# Designing a minibinder against a Streptomyces ALF repeat protein

The target, an ALF repeat-containing protein from Streptomyces (possibly a single domain of it): MDGDAATITEFIKNGQYQADAAGMRVDIVQTIDSAGPILAEAGRTALATNDPTKFSVFLTDTQHTARTQDERVRAAQLLSSGGTSRGSRE

The starting binder, 89 residues long: SSLKEFLKRFKKAKRKKSIKDIIKLLIAELEKINPEQAEALRKLLKNLEKLAKNPILKEEVVETIKVFGNGFPAFAEAFEFVAEELEKM

Predicted starting complex, target first:
Amino acid sequence: MDGDAATITEFIKNGQYQADAAGMRVDIVQTIDSAGPILAEAGRTALATNDPTKFSVFLTDTQHTARTQDERVRAAQLLSSGGTSRGSRE
Amino acid sequence: SSLKEFLKRFKKAKRKKSIKDIIKLLIAELEKINPEQAEALRKLLKNLEKLAKNPILKEEVVETIKVFGNGFPAFAEAFEFVAEELEKM
Repeated sequence: MDGDAATITEFIKNGQYQADAAGMRVDIVQTIDSAGPILAEAGRTALATNDPTKFSVFLTDTQHTARTQDERVRAAQLLSSGGTSRGSRE
Repeated sequence: SSLKEFLKRFKKAKRKKSIKDIIKLLIAELEKINPEQAEALRKLLKNLEKLAKNPILKEEVVETIKVFGNGFPAFAEAFEFVAEELEKM
């Protein structure tokens, strides 16, 4: 019965992986909904891979770095617009 | 059967072009099969009006709806209709 036990384990593991992928995909889309441009692009890049491992890395790690980068850009834009808001670049 | 009742209600909602009614039907059916995925679908589609003004978000929502359709082939026609109508918004 050695092959049967290993085969059943792989089916269970794969089924959980696919279910988690759908939930992670939705979570990434929800993150994009309220994101600045750097975070939104990082989320879209993760989704384009169609790889649930990449979804998990985005949700646990990449999004935080990207969000921080968006906050730094926003802060720099606010400082540079302190009297004239036209013509500024991000 | 439950599927026959769903298809009857889907056709009625489709004639009225009520995407919101079709989404409610889909969420209700998914709740019977996999409550976690029903909640994910609910979160995905909670603010449809925003999609008309946010083409980046709309693109990702439409693609995710197609993924749901692949995972639930009994409801594929309904998911496809929702994806098409969202894309037109």

The site was a mostly helical surface of the target. It offered small residues (G15, A19, A21, A22, G23), larger hydrophobic ones (F11, V26, V29, I32, L47), amides (Q18, Q30, N50), acids (D20, D27, D33) and arginines (R25, R44). All structures and binding outcomes here were computed, and none came from an assay. Every substitution was in the binder, and each design was made from the running best and compared with it.

## Binder helices 3 and 4

Design 1 put A40G/K43M in helix 3 and I56L/L57I in helix 4. The starting binder could not be placed reliably on the target, so the old residues had no known partners. Here is what the set did: it lowered predicted affinity. The placement stayed uncertain, leaving no contacts to explain the result.

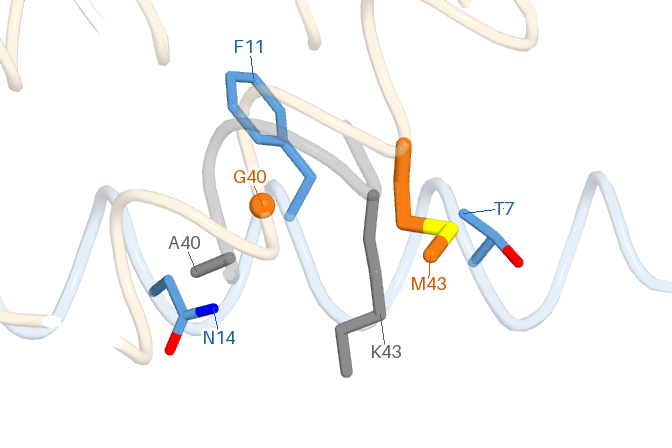
K43M and A40G near target T7, F11 and N14, the old binder overlaid on the new pose, with old side chains gray, new ones orange and target residues blue. In every panel, a dashed line is a polar contact in that particular model; only those that persist from model to model count as bonds in the text.

Design 2 tried K50R/L57G/E59N/F68P, again at positions without known partners. The variant was predicted to bind more loosely, and its position remained unresolved. Glycine and proline both tend to destabilize helices, so helix 4 may have suffered.

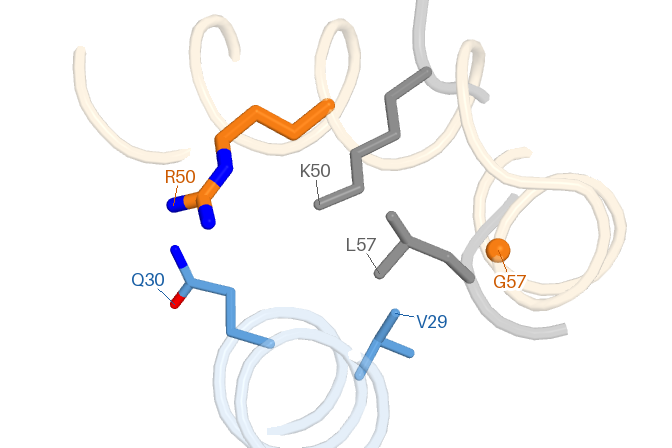
K50R and L57G near target V29 and Q30, with the old binder overlaid on the new pose.

Design 3 made only V67Q, replacing a helix 4 valine with no assignable contacts. With glutamine swapped in, the binder ended up weaker in the prediction. No dependable binding mode emerged to show why.

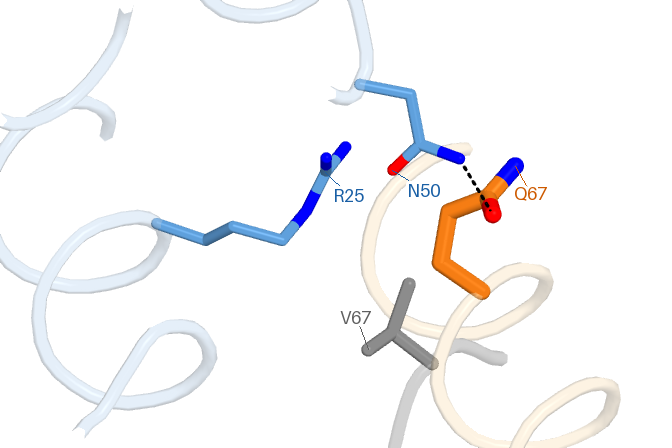
V67Q with target R25 and N50.

Design 4 combined S2R/A40K/K43R/V67Q, still on the unplaced starting binder. The set raised predicted affinity greatly and became the running best. A defined interface appeared. Binder K40 lay against target G23 and V26 and formed a salt bridge with target D27. Binder R43 also paired with D27 and leaned on target Q30. Binder Q67 hydrogen-bonded to the side chain and backbone of target Q18 and rested against target A21, A22 and R25, while binder R2 made no lasting contact. Since V67Q alone had not helped, at least one companion was needed. Positive charge facing D27 plausibly fixed the orientation.

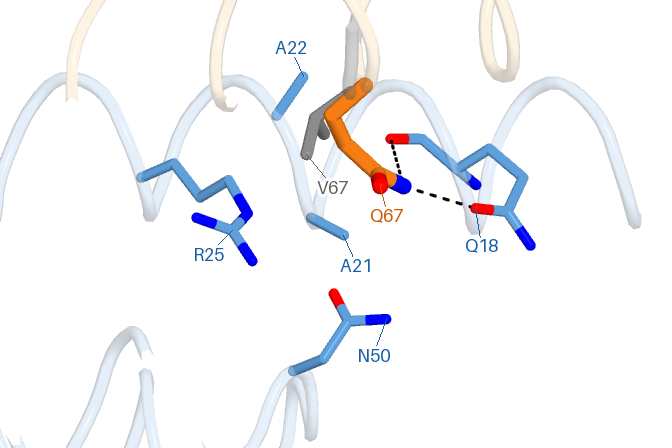
V67Q with target Q18, A21, A22, R25 and N50, the old binder overlaid on the new pose.

Design 5 made E36K, at a helix 3 position with no persistent target contact. Predicted binding was tighter, and this became the running best. Binder K36 also stayed clear of the target. Binder Q37 traded a backbone hydrogen bond to target A19 for packing against it, and binder Q67 lost its hydrogen bonds to target Q18. These changes do not explain the gain, though a more positive helix may suit the target's nearby aspartates.

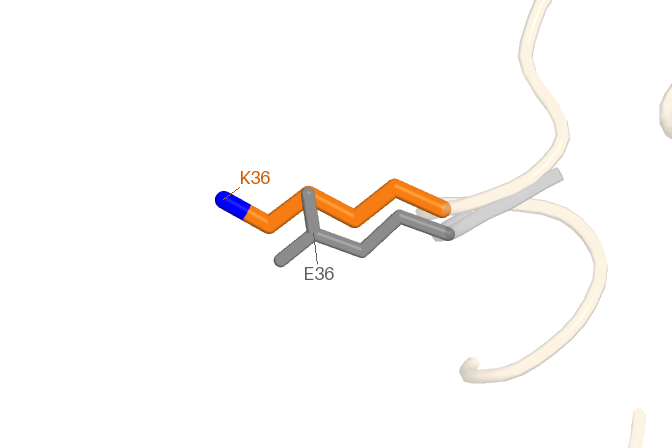
E36K, with no target residue close enough to be drawn.

## The face along target F11 to D33

Design 6 was L44V/L57M/N70H/P73D. Binder L44 had rested on target V26 and V29, L57 on target D33, N70 on target Q18 and P73 on target F11. With these swapped in, the binder was predicted to be far weaker, and it no longer had a defined position. Shortening residue 44 and putting a charge beside F11 could both have cost nonpolar contact.

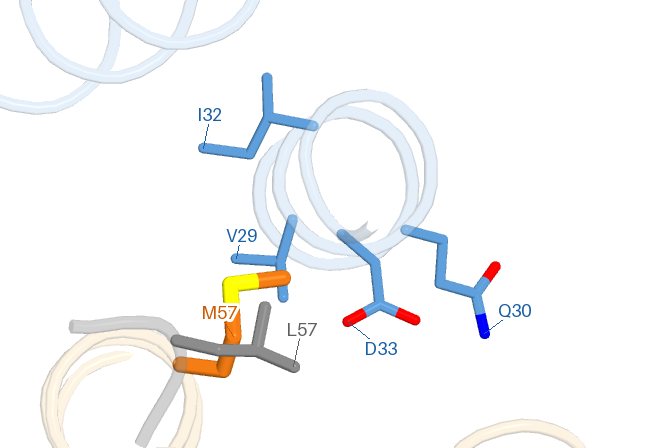
L57M with target V29, Q30, I32 and D33.

Design 7 changed helix 4 with E60Q/E63M/Q67I/F68M. Binder E60 had contacted target L47, Q67 had leaned on target R25, E63 had grazed that arginine, and F68 had covered target A22 and V26. Predicted affinity fell steeply, and the binding mode was lost. Removing the ring over A22 and V26 was one possible cause, and removing acids near R25 was another.

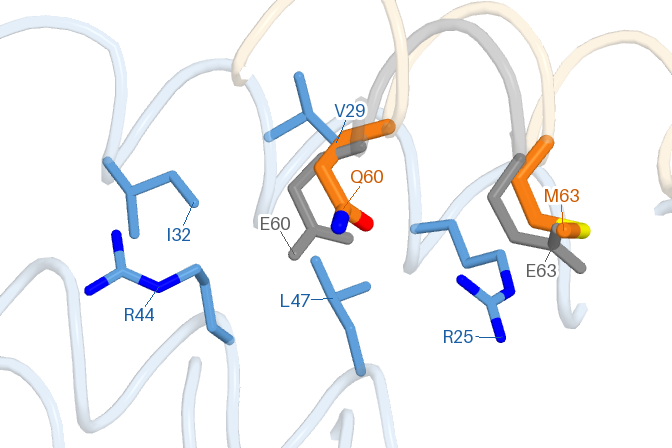
E60Q and E63M with target R25, V29, I32, R44 and L47.

Design 8 was T64Y/F68D/G71H/F72W. Binder T64 had sat against target R25 and V26, F68 against target A22 and V26, and F72 against target A19. Binder G71 had brushed target G15, Q18 and A19. The variant was predicted to bind much more loosely and could not be placed with confidence. Aspartate is a poor partner for a nonpolar patch, and the larger side chains may have crowded a close fit.

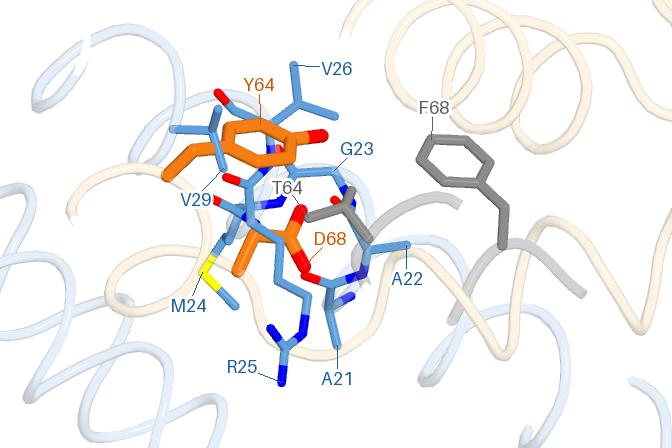
T64Y and F68D with target A22, R25, V26 and V29, the variant overlaid on the earlier pose.

## Around target D27, Q30 and D33

Design 9 made K50R/V61A. Binder K50 had formed a salt bridge with target D33, and V61 had only skimmed target V29. Swapping in the pair gave a stronger predicted binder and a new running best. Binder R50 kept the bridge, and A61 kept the light touch. Elsewhere, binder R43 gained a backbone hydrogen bond to target Q30, L57 reached target I32, and E59 paired with target R44. A smaller residue 61 may have let the helices settle closer, but neither substitution was tested alone.

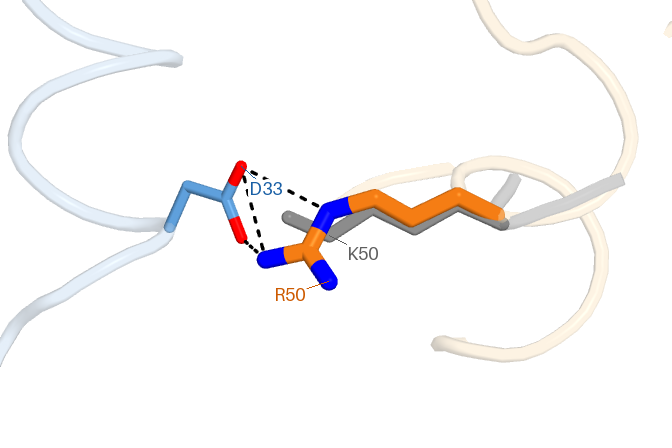
K50R with target D33.

Design 10 returned two arginines to lysine with R43K/R50K. Binder R43 had bridged to target D27 and hydrogen-bonded to target Q30, while R50 had paired with target D33. Predicted affinity was essentially unchanged, and the running best stayed. Binder K50 held the bridge, but K43 merely grazed Q30. The arginine's polar contacts at 43 therefore seemed dispensable, perhaps because binder K40 already served D27.

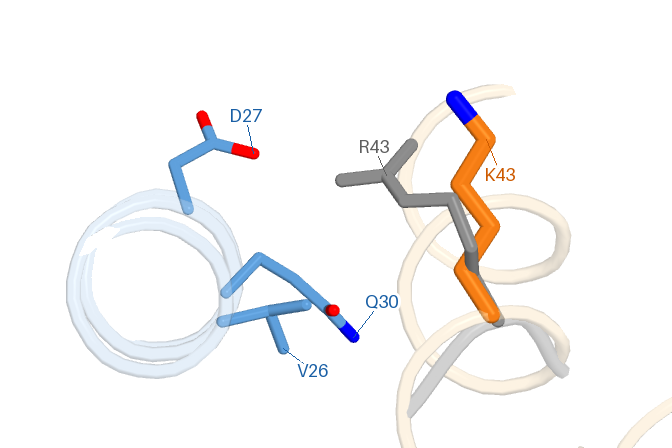
R43K with target V26, D27 and Q30.

Design 11 was Q37V/R50H/L57G/E60H. Binder Q37 had touched target A19 and hydrogen-bonded to target D20, and R50 had paired with target D33. Binder L57 had lain against target I32 and D33, while E60 had bridged to target R44 and contacted target L47. Modelled binding was far looser, with no settled arrangement. The set removed packing and polar partners together, so no single cause could be named.

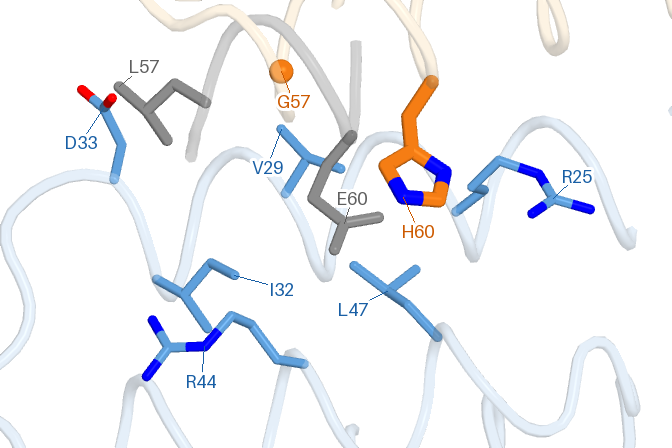
E60H and L57G with target R25, I32, D33, R44 and L47.

Design 12 was L7R/K32R/L51W/E63I. Binder L7, K32 and L51 had made no lasting target contact, and E63 had only brushed target R25. With these swapped in, the binder ended up stronger in the prediction and became the running best. Binder W51 spread over target V29, Q30 and D33 and hydrogen-bonded to D33, while I63 settled against R25. Binder R7 and R32 stayed off the interface.

Binder E60 now bridged to target R25, and Q67 regained a hydrogen bond to target Q18 and touched target A21. The links from binder R43, L44 and E59 to target Q30 (the backbone hydrogen bond), V29 and R44, respectively, were lost. Tryptophan offers both a broad ring and a hydrogen-bond donor, which plausibly suited this mixed patch, although its contribution was not isolated.

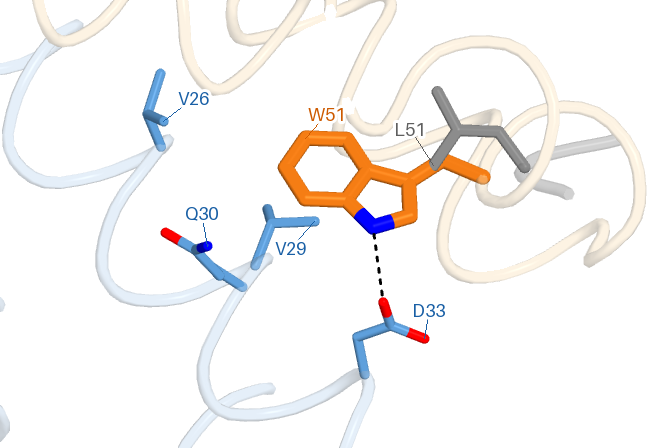
L51W with target V26, V29, Q30 and D33.

Design 13 reversed a charge with R50E, where the binder's arginine had paired with target D33. This left predicted affinity about the same, and it was not carried forward. Binder E50 sat near D33 despite their like charges. The salt bridge apparently added little, perhaps because water screened it.

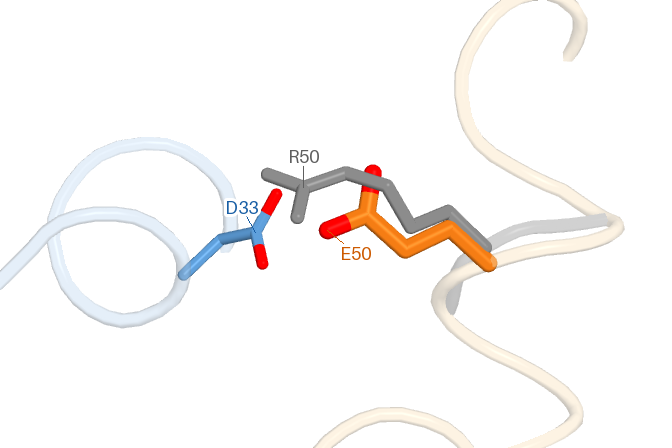
R50E with target D33.

## The binder loop and neighboring helix positions

Design 14 was N47Q/R50H/T64P/F72W. Binder N47 had lightly touched target Q30 and D33, R50 had paired with D33, T64 had rested on target R25, and F72 on target A19. The variant was predicted to bind far more loosely and lost its defined placement. Since position 50 had tolerated even a charge reversal, proline within helix 4 or extra bulk at 72 seemed likelier causes.

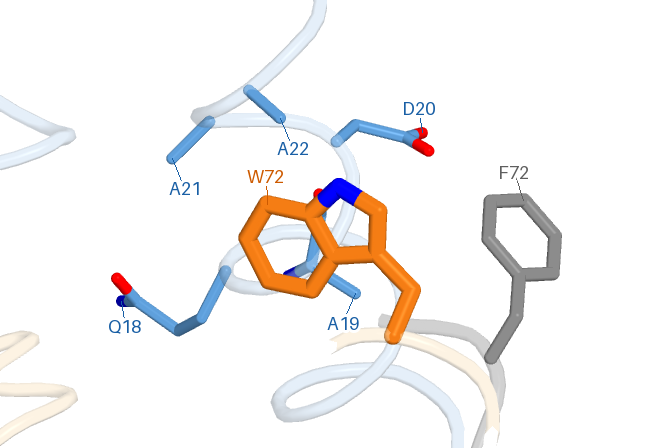
F72W with target Q18, A19, D20, A21 and A22.

Design 15 made N47A/N70Y. Binder N47 had skimmed target Q30 and D33, and N70 had leaned on target Q18. With the pair swapped in, predicted binding was much like that of the running best, which was retained. Binder A47 withdrew from the target, and Y70 kept the Q18 contact. Binder R50 gained packing against D33, while L44 lost touch with target V26. Both substituted positions appeared tolerant.

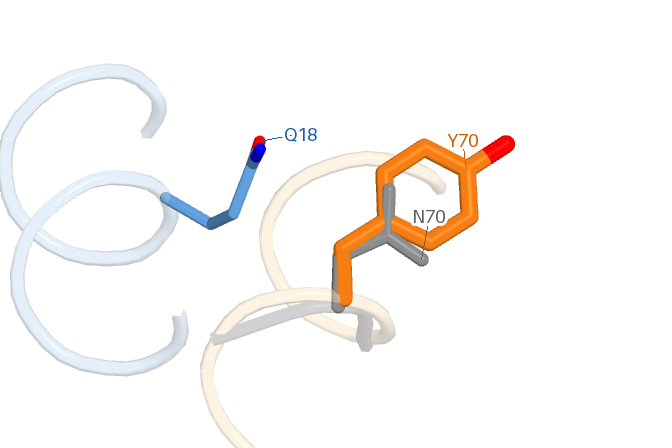
N70Y with target Q18.

Design 16 made P73S, replacing the loop proline that had rested on target F11. Predicted affinity hardly moved, and the proline was kept. Binder S73 had no persistent contact, and L44 again slipped off target V26. The F11 contact was probably peripheral, and the L44 contact with V26 did not look essential either.

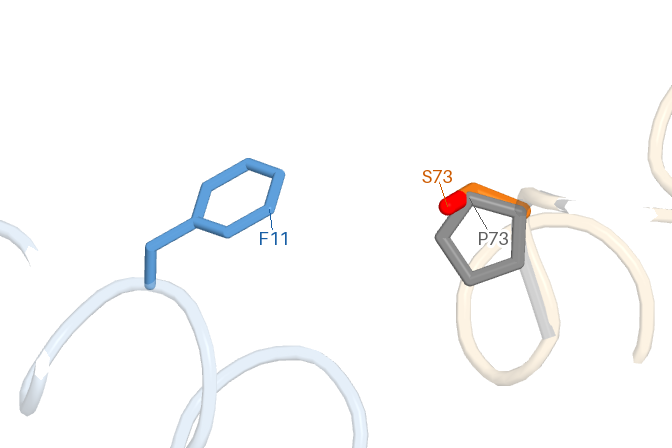
P73S with target F11.

## The helical contacts from target A19 to L47

Design 17 changed helix 3 with Q37F/K40E/L44Y/W51Y. Binder Q37 had engaged target A19 and D20, and K40 had lain along target G23, V26 and D27, bridging to the acid. Binder L44 had touched V26, and W51 had covered target V29, Q30 and D33. Modelled binding was much looser, and the binder shifted.

Binder F37 met target Q18, A19 and A22, E40 met target A22 and G23, Y44 lost contact, and Y51 kept only target V29. Binder N34 and R43 found the backbone of target G15 and G23, respectively, and K36 paired with target D20. However, binder E60 and I63 left target R25, and Q67 lost its hydrogen bond to Q18. Repulsion between E40 and D27 may have driven the shift.

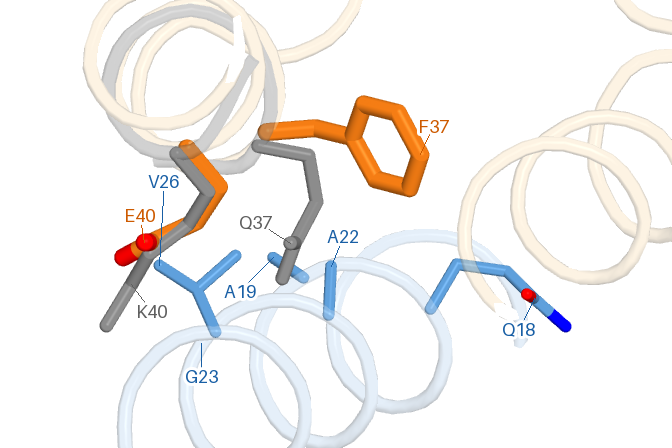
K40E and Q37F with target Q18, A19, A22, G23 and V26, the old binder overlaid on the new pose.

Design 18 was L44R/E60D/F68L/P73H. Binder L44 had touched target V26, E60 had bridged to target R25 and contacted target L47, F68 had covered target A22 and V26, and P73 had met target F11. Swapping these in gave a far weaker predicted binder with no reliable placement. Arginine may have been ill suited to V26, while the smaller residues at 60 and 68 may have fallen short of their partners.

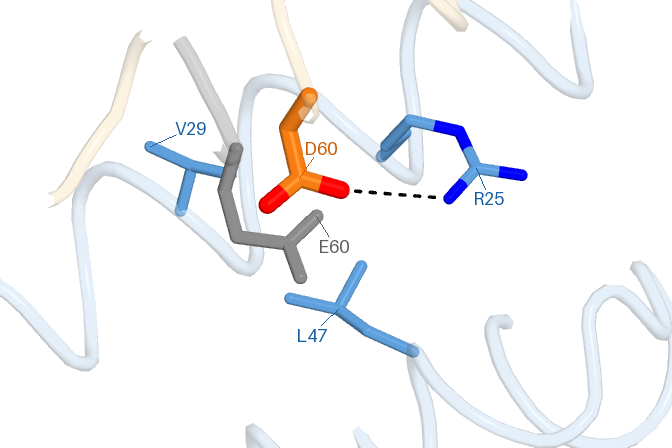
E60D with target R25, V29 and L47.

Design 19 was L57F/E60G/F68L/F72L. Binder L57 had contacted target I32 and D33, E60 target R25 and L47, F68 target A22 and V26, and F72 target A19. The set lowered predicted affinity sharply, and the interface became undefined. Losing the acid and both original rings probably outweighed anything the new ring at 57 offered.

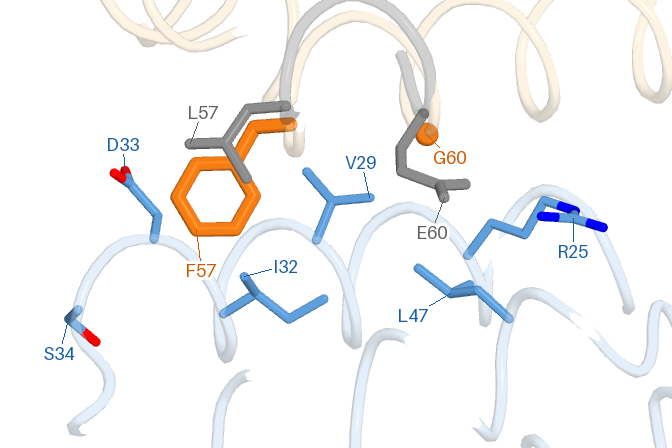
L57F and E60G with target R25, V29, I32, D33 and L47, the variant overlaid on the earlier pose.

## What this target wants from a binder

The overall best was design 12, with a confidently modelled interface and far stronger predicted binding than the start. It carried S2R/L7R/K32R/E36K/A40K/K43R/K50R/L51W/V61A/E63I/V67Q.

Its sequence: SRLKEFRKRFKKAKRKKSIKDIIKLLIAELERINPKQAEKLRRLLKNLERWAKNPILKEEAVITIKQFGNGFPAFAEAFEFVAEELEKM

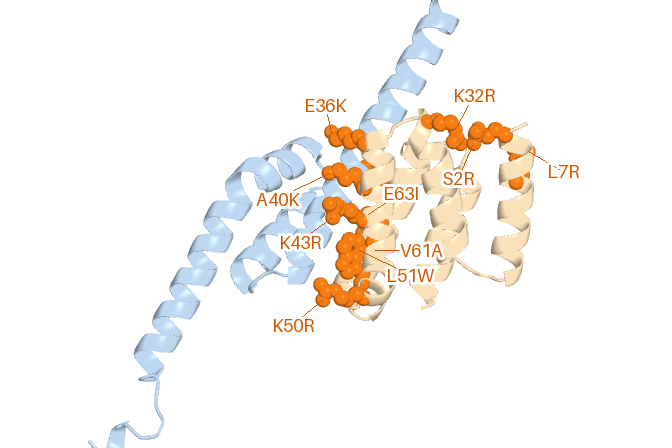
The final complex, with the target pale blue, the binder pale orange and side chains that differ from the start as orange spheres.

The predictions favored two binder helices with charges matched to the target. In helix 3, they favored lysine at 40 facing target D27, glutamine at 37 beside target D20, leucine at 44 near target V26, and tryptophan at 51 across target V29, Q30 and D33. Lysine at 36 helped without direct contact.

In helix 4 and the following loop, the favored arrangement had leucine at 57 against target I32 and glutamine at 67 beside target Q18. Binder E60, I63 and T64 surrounded target R25, the acid meeting its charge and the others packing against it. Phenylalanines at 68 and 72 covered target A22, V26 and A19. Most of these preferences were inferred from grouped substitutions.

Binder positions 43, 47, 50, 70 and 73 each tolerated some change, even where a contact was lost. The predictions argued against sets that put an acid at 40, introduced proline or glycine into helix 4, or replaced L44, L57, E60, T64, F68 or F72.